# Side-chain swaps in a minibinder against a Nostocales polymerase nucleotidyl transferase domain-containing protein

Target sequence: MKHPKLEEIMQELCNNLLETYQDQLIAVILFGSQARGDATPDSDFDVLVILKDLVQATKEIEKIGFFLSPLCLKYSVVISNLFYSLSRFEKEQIMLIQNIKKEGIYFYEQRTRVSSTKSSR

Starting minibinder: MDLREDQVIFAIIQVKNMKKALKSGKVSEEKVIKVLAKYLKFVRKKFPKEAREAVLQAFIDILEAD

Structure prediction before any mutation:
């Protein structure tokens, strides 16, 4: 099953991430049991946050704490946020990232129009 | 490997933030205890036995510090 308020929780998370990071936010991807649909009532939310430029995950985790803790309290959930830079996400070959690419659900994805008119890329 | 380390750091930071929220008076102790219980379940699910004890001790230390 999925959390009955999954859409509400993910929308609020995305809104706060967008407010915090603006154009640095590349994607927000739900993975794990909530994305697969095999969650229990006590299942956490596993979320990958992709930023354009990432120096240190610890700093980002601290930065979002101002909104994340109240969000978790409001819905009585644990939301585990992992941070990757876009380049690391594109290059990473470990099984976790491959599973996210296969079964992850995008709740936000930045669309960039800087590329030329070519269709193959 | 590195993702497990990030999840440990995440859990510890969230417990610190929950303690700050409790000290602020903006949120009830009962609410904080409910979410901390969920963090304990998260730690149990995500970490091997050896790492679980270290993370749980860190939670206790954070909660008992003034």
């Amino acid at each position: 099953m999925k959390h009955p308020k999954l859409e509400e929780i993910m929308q609020e998370l995305c809104n706060n991430l967008l407010e915090t990071y603006q154009d640095q936010l590349i994607a927000v991807i739900l993975f794990g049991s909530q994305a697969r649909g095999d969650a229990t009532p006590d299942s956490d939310f596993d979320v990958l946050v992709i930023l354009k430029d990432l120096v240190q995950a610890t700093k980002e985790i601290e930065k979002i704490g101002f909104f994340l803790s109240p969000l978790c309290l409001k819905y009585s959930v644990v939301i585990s946020n992992l941070f990757y830079s876009l380049s690391r996400f594109e290059k990473e070959q470990i099984m976790l990232i491959q599973n996210i690419k296969k079964e992850g659900i995008y709740f936000y994805e930045q669309r960039t129009r800087v590329s030329s008119t070519k269709s193959s890329r | 490997m590195d993702l497990r380390e990030d999840q440990v750091i995440f859990a510890i930071i969230q417990v610190k933030n929950m303690k700050k929220a409790l000290k602020s008076g903006k949120v009830s102790e009962e609410k904080v205890i409910k979410v901390l219980a969920k963090y304990l379940k998260f730690v149990r699910k995500k970490f091997p036995k050896e790492a679980r004890e270290a993370v749980l001790q860190a939670f206790i230390d954070i909660l008992e510090a003034d």

All structures and binding effects were predicted from computer models, not measured.

## L3M+F10R+N17Q

The L3M+F10R+N17Q variant was predicted to bind more weakly than the starting design, which remained the reference. No reliable bound arrangement emerged. Binder Leu3 had rested on target Tyr84, Ile94 and Leu96, while binder Asn17 had only grazed the surface. Binder Phe10 had lain against target Ile61, Leu68, Ile79 and Ser80, and placing a charge on this largely nonpolar patch may have been costly.

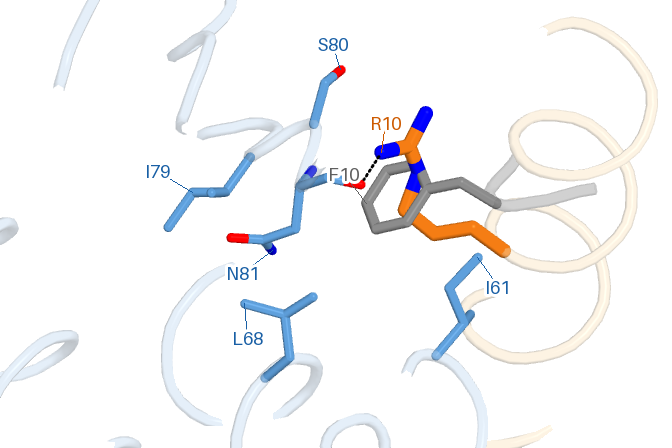
F10R near target Ile61, Leu68, Ile79 and Ser80, with the old side chain gray, the new one orange and target residues blue. Only one of the repeated predictions is pictured each time, with dashes for its possible hydrogen bonds; the text goes by what most predictions agree on, which may be fewer bonds.

## D6Q+Q14E

When D6Q+Q14E was modeled, the complex was greatly stabilized, and this candidate became the reference. In helix 1, binder Asp6 had hardly reached target Ala57, Ile61 and Leu82. Gln6 packed against them and hydrogen-bonded to the backbone of target Phe83. A longer, uncharged side chain plausibly suited these nonpolar surroundings better. Binder Glu14 retained the hydrogen bond from Gln14 to target Ser69.

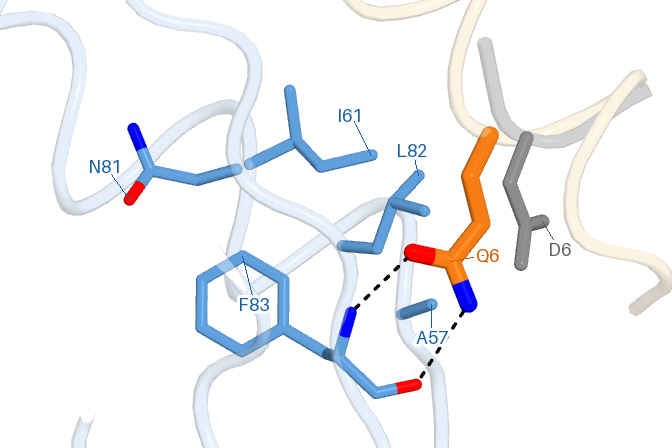
D6Q with target Ala57, Ile61, Leu82 and Phe83.

## N17H+K38H+F42Y

Our calculations indicated that N17H+K38H+F42Y was neutral toward complex formation, so the reference stood. Binder His17 exchanged a hydrogen bond to target Ser69 for packing on Gly65, Phe66 and Ser69. In helix 2, binder His38 gave up a salt bridge to target Asp42 but bonded to the Ser76 backbone. Binder Tyr42 added a hydrogen bond to target Ser80. Gains and losses may have canceled.

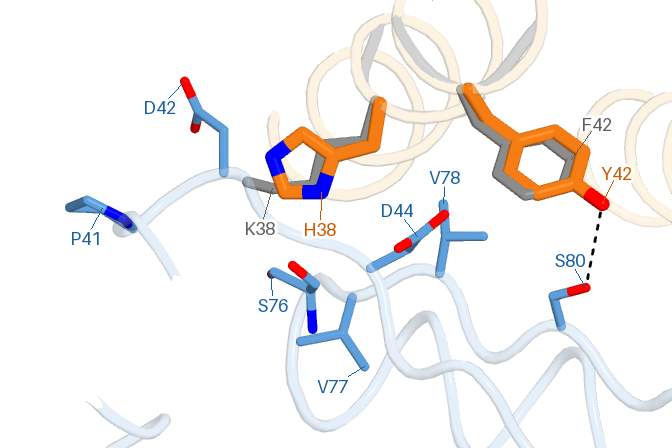
F42Y and K38H with target Asp42, Asp44, Ser76, Val78 and Ser80.

## Q7F+I13N

With Q7F+I13N installed, the binder was predicted to be equivalent to the reference, and neither swap was kept. Binder Phe7 leaned on target Leu82, as Gln7 had. Binder Asn13 held on to target Glu62 but lost the contact Ile13 had made with target Ile61, apparently a tolerable loss in this pairing.

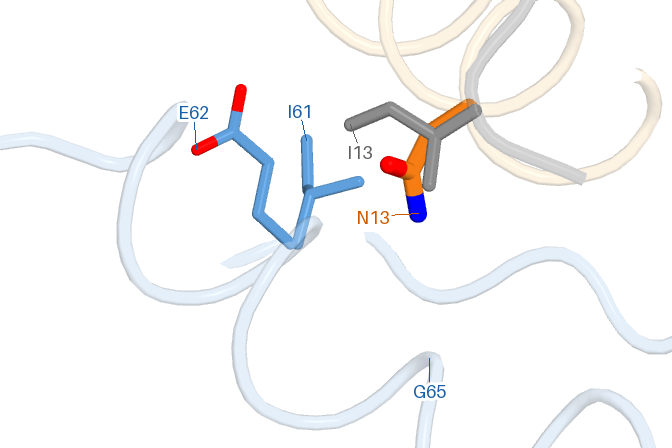
I13N with target Ile61, Glu62 and Gly65.

## Q7I+E14D+K34Q

Q7I+E14D+K34Q impaired predicted binding and was dropped. Binder Ile7 still touched target Leu82, binder Asp14 still hydrogen-bonded to target Ser69, and binder Gln34 gained a bond to target Ser76. Binder Met18 lost its contact with target Ser69. The shorter acid at position 14 may have shifted helix 1, but the contacts offered no clear explanation.

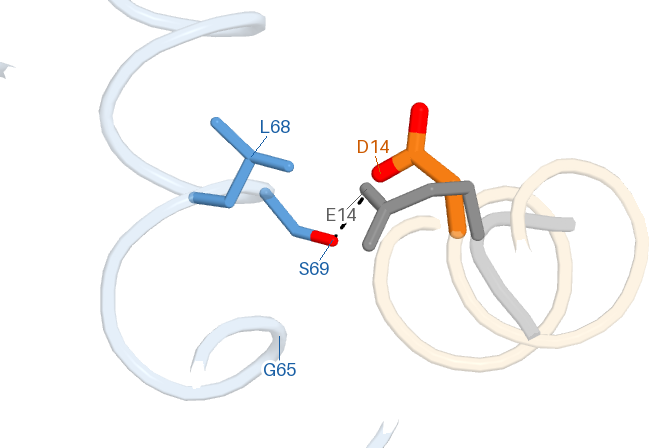
E14D with target Gly65, Leu68 and Ser69.

## E14L+V32Y

Applied to the reference, E14L+V32Y strongly disfavored binding in the model and was discarded. Binder Leu14 packed on target Leu68 and Ser69, but could hydrogen-bond to Ser69 only through its backbone. Binder Asn17 also lost its bond to that serine, and binder Phe10 moved off target Val78 and Ile79. Binder Tyr32 found no stable partner, whereas Val32 had brushed target Leu73. Disruption of the polar pairing at target Ser69 was a plausible cause.

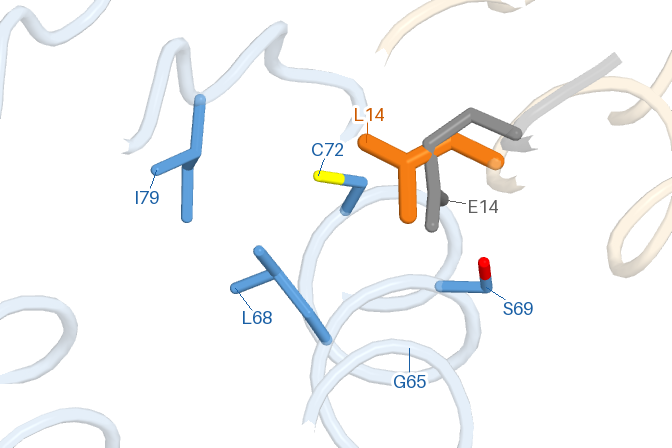
E14L with target Gly65, Leu68, Ser69 and Ile79.

## M18I+F42W

The M18I+F42W variant was indistinguishable from the reference in predicted binding and was not retained. Binder Ile18 lost the hold of Met18 on target Ser69 and Leu73. Binder Trp42 preserved the packing of Phe42 on target Asp44, Val78 and Ser80 and added a hydrogen bond to Asp44, suggesting room for a larger ring.

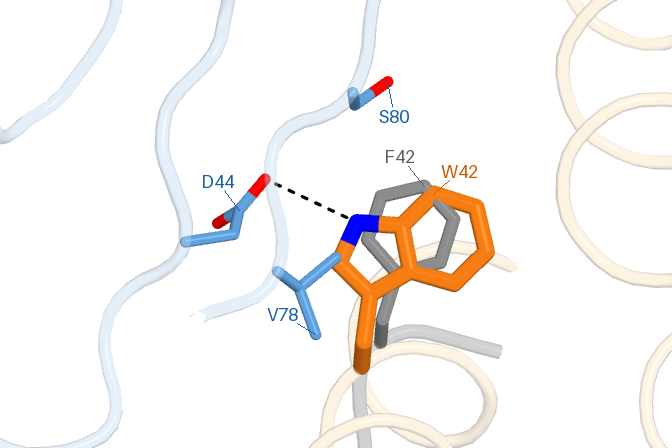
F42W with target Asp44, Val78 and Ser80.

## E14Q+V35L

When E14Q+V35L was modeled, the complex was essentially unaffected, and the reference stayed. Binder Leu35 reached target Cys72, Leu73 and Val77, where Val35 had touched Leu73 and Ser76. Binder Gln14 maintained the hydrogen bond to target Ser69. The charge at position 14 thus seemed dispensable, which pointed to D6Q as the likelier source of the earlier gain.

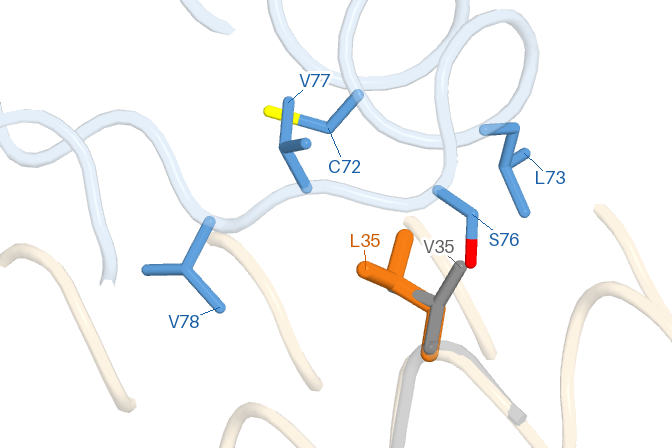
V35L with target Cys72, Leu73, Ser76 and Val77.

## I9L+A21V+K45Y

Our calculations indicated that I9L+A21V+K45Y disfavored complex formation, so it was set aside. Binder Leu9 met target Thr58 and Ile61, as Ile9 had, and binder Val21 packed more fully on target Leu73 than Ala21. Binder Tyr45, however, made no lasting contact, whereas Lys45 had formed a salt bridge with target Asp44. Losing that charge pair probably contributed.

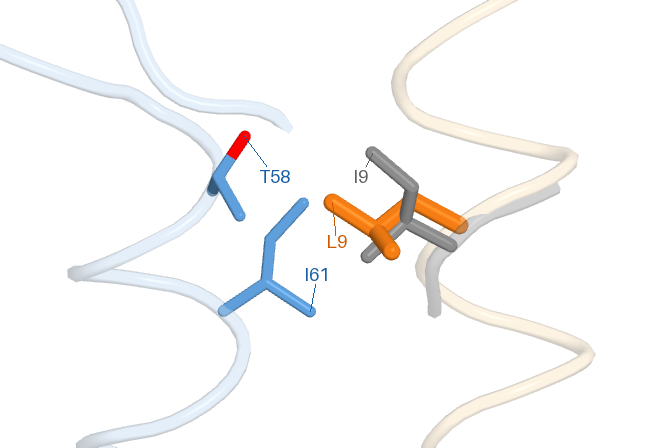
I9L with target Thr58 and Ile61.

## M1T+F10I+K31D

With M1T+F10I+K31D installed, the binder was expected to match the reference, which was retained. Binder Thr1 lost the contacts of Met1 with target Thr58 and Arg88, and binder Asp31 largely withdrew from target Leu73. Binder Ile10 left target Leu68, Val78 and Ile79 for Ile61 and Asn81, while staying on Ser80. The contacts did not explain why these losses cost so little.

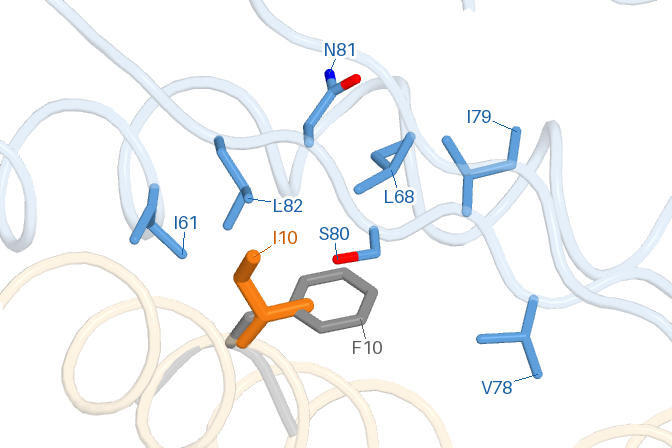
F10I with target Ile61, Leu68, Val78, Ile79, Ser80 and Asn81.

## Q6M+F10N+V27Y

Q6M+F10N+V27Y left predicted binding about the same and was not carried forward. Binder Met6 lacked the hydrogen bond to target Phe83 but packed on Ala57, Leu82, Phe83 and Tyr84, perhaps in compensation. Binder Asn10 touched only target Ile61, so a ring at position 10 appeared nonessential. In the binder's loop, Tyr27 replaced Val27 against target Leu73.

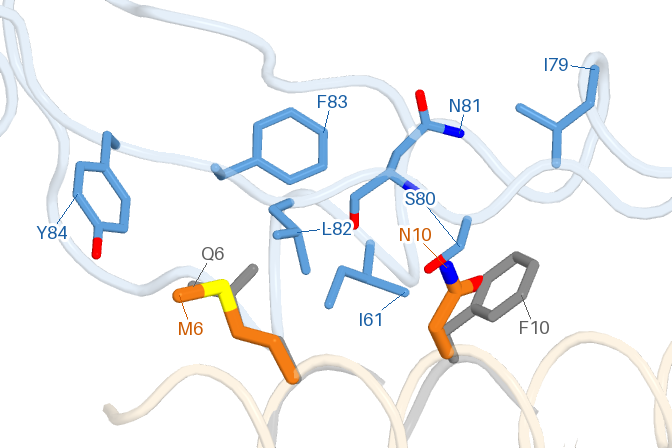
Q6M and F10N with target Ile61, Ser80, Leu82, Phe83 and Tyr84.

## I9F+K41N

Applied to the reference, I9F+K41N was computed to be binding-neutral and was not adopted. Binder Phe9 occupied the same spot on target Thr58 and Ile61 as Ile9. Binder Asn41 could not reproduce the salt bridge from Lys41 to target Asp42, suggesting that this pair was expendable here.

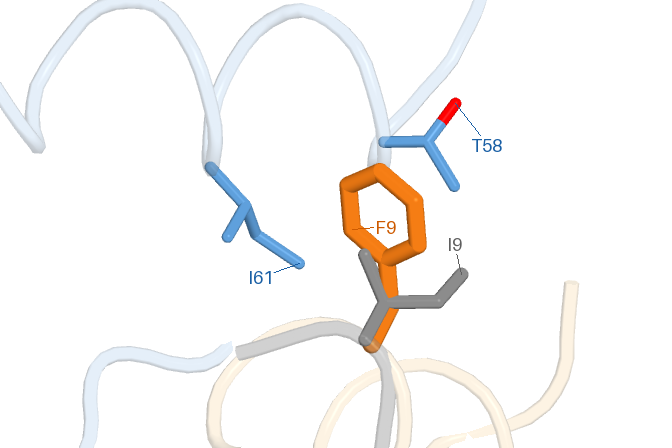
I9F with target Thr58 and Ile61.

## K31A+K45R

The K31A+K45R variant was predicted to be a stronger binder and became the reference. Binder Ala31 gave up most of the contact Lys31 had made with target Leu73. Binder Arg45 preserved the salt bridge to target Asp44, and its broad guanidinium group may have engaged the carboxylate better than lysine. No new contact accounted for the gain, and neither swap was tested alone.

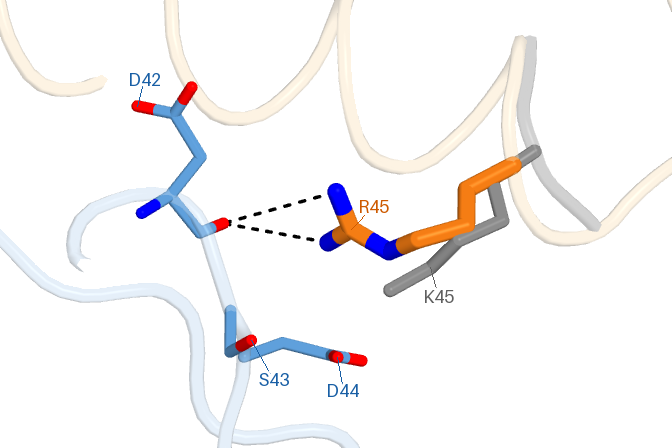
K45R with target Asp42, Ser43 and Asp44.

## L3K+K38R+K41R

When L3K+K38R+K41R was modeled, the stability of the complex changed little, and the reference was kept. Binder Lys3 lay on target Leu82 and Leu96, presumably through its aliphatic stem, where Leu3 had touched Leu82 and Tyr84. Binder Arg38 gained hydrogen bonds to the backbone of target Pro41 and Ser76, but binder Arg41 lost the salt bridge to target Asp42. Arginine was evidently no general improvement on lysine.

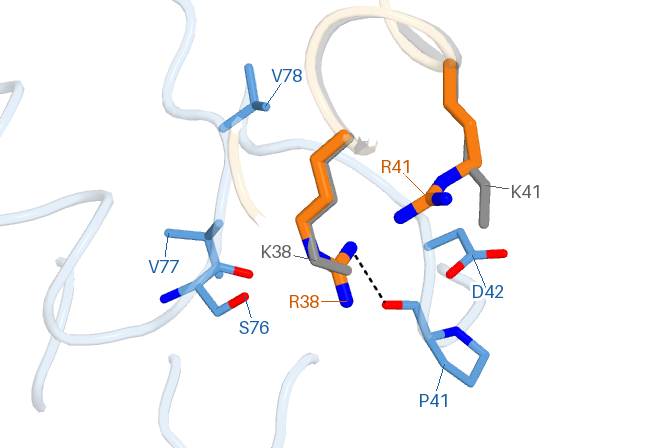
K38R and K41R with target Pro41, Asp42, Ser76 and Val77.

## L3V+Q7Y+E30R

Our calculations indicated that L3V+Q7Y+E30R favored complex formation, and this candidate became the reference. Binder Tyr7 packed on target Ser80 and Leu82, which Gln7 had by then only skimmed. Binder Val3 stayed on target Leu82 and traded Tyr84 for Leu96. Binder position 30 made no persistent contact as either residue. Better coverage of the target strand may have helped, although the earlier candidate with a ring at position 7 had brought no gain.

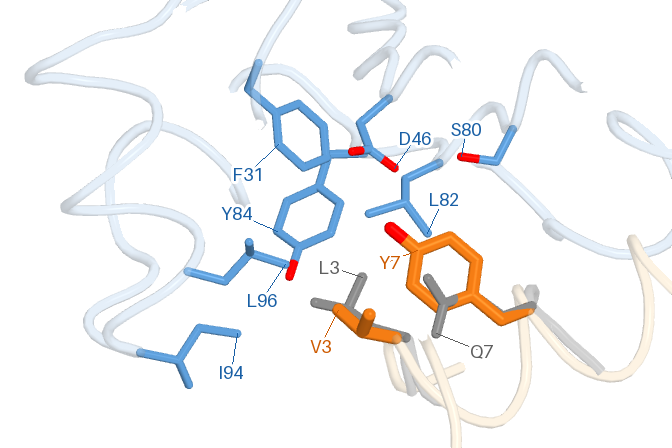
L3V and Q7Y with target Ser80, Leu82, Tyr84 and Leu96.

## R4L+L40V

With R4L+L40V installed, the binder was predicted to be on a par with the reference, and both swaps were left out. Neither binder position engaged the target consistently before or after, which fitted the lack of effect.

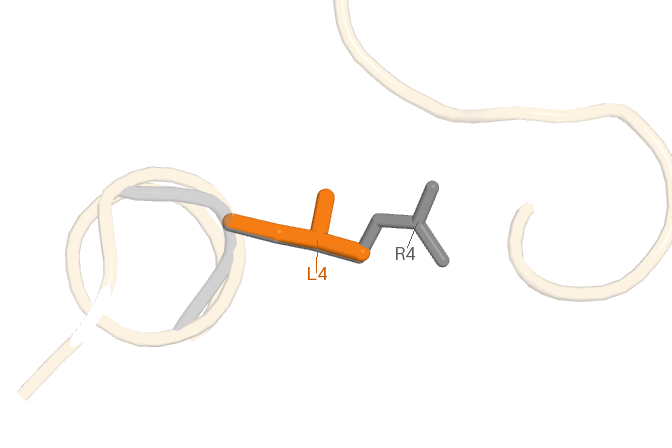
R4L, with no target residue close enough to be drawn.

## Q6L+E14H

Q6L+E14H severely impaired predicted binding and was rejected. No dependable complex was obtained. The swaps removed the side chains that had hydrogen-bonded to the target's Phe83 backbone and Ser69. Because methionine had been tolerated at binder position 6, the branching of leucine or a poorly fitting His14 seemed likelier causes than loss of the Phe83 bond alone.

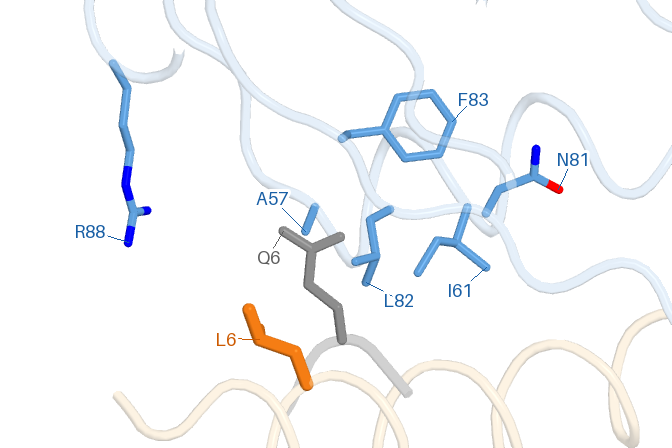
Q6L with target Ala57, Ile61, Leu82 and Phe83.

## The overall best design

The best design carried L3V+D6Q+Q7Y+Q14E+E30R+K31A+K45R. It was predicted to bind far better than the starting design, with a confidently modeled interface.

Final minibinder: MDVREQYVIFAIIEVKNMKKALKSGKVSERAVIKVLAKYLKFVRRKFPKEAREAVLQAFIDILEAD

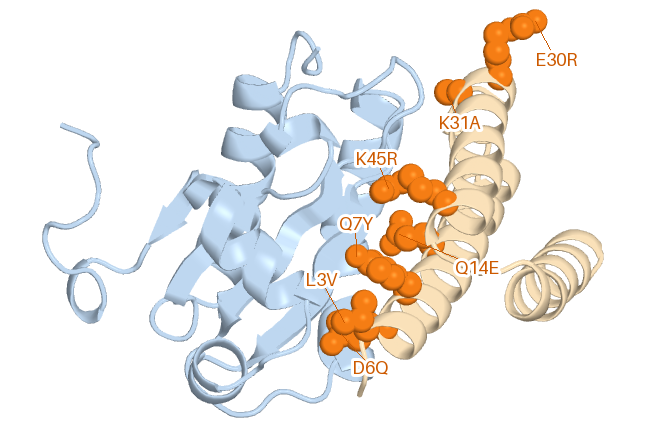
The final complex, with the target pale blue, the binder pale orange and the side chains that differ from the start as orange spheres.

## What the predictions favored for this target

Swaps were always combined, so preferences at single positions remained inferences. On binder helix 1, the predictions favored a long, uncharged side chain at position 6, such as glutamine reaching the target's Phe83 backbone, and glutamate or glutamine at position 14 facing target Ser69. Binder Val3 and Tyr7 covered the region around target Leu82, while Ile9, Phe10 and Ile13 lay on target Ile61 and tolerated some substitution.

On binder helix 2, the models favored a positive charge at position 45, arginine in the best design, opposite target Asp44. Any of the tested aromatic rings served at binder position 42 over target Val78 and Ser80. Binder Lys41 and Lys46 paired with target Asp42 and Asp46, although Lys41 appeared replaceable.

The changes to avoid, judged by the candidates predicted to bind worse, were chiefly aspartate, leucine or histidine at binder position 14, leucine at 6, arginine at 10 and loss of the charge at 45. Additional hydrogen bonds or larger side chains did not reliably improve predicted binding.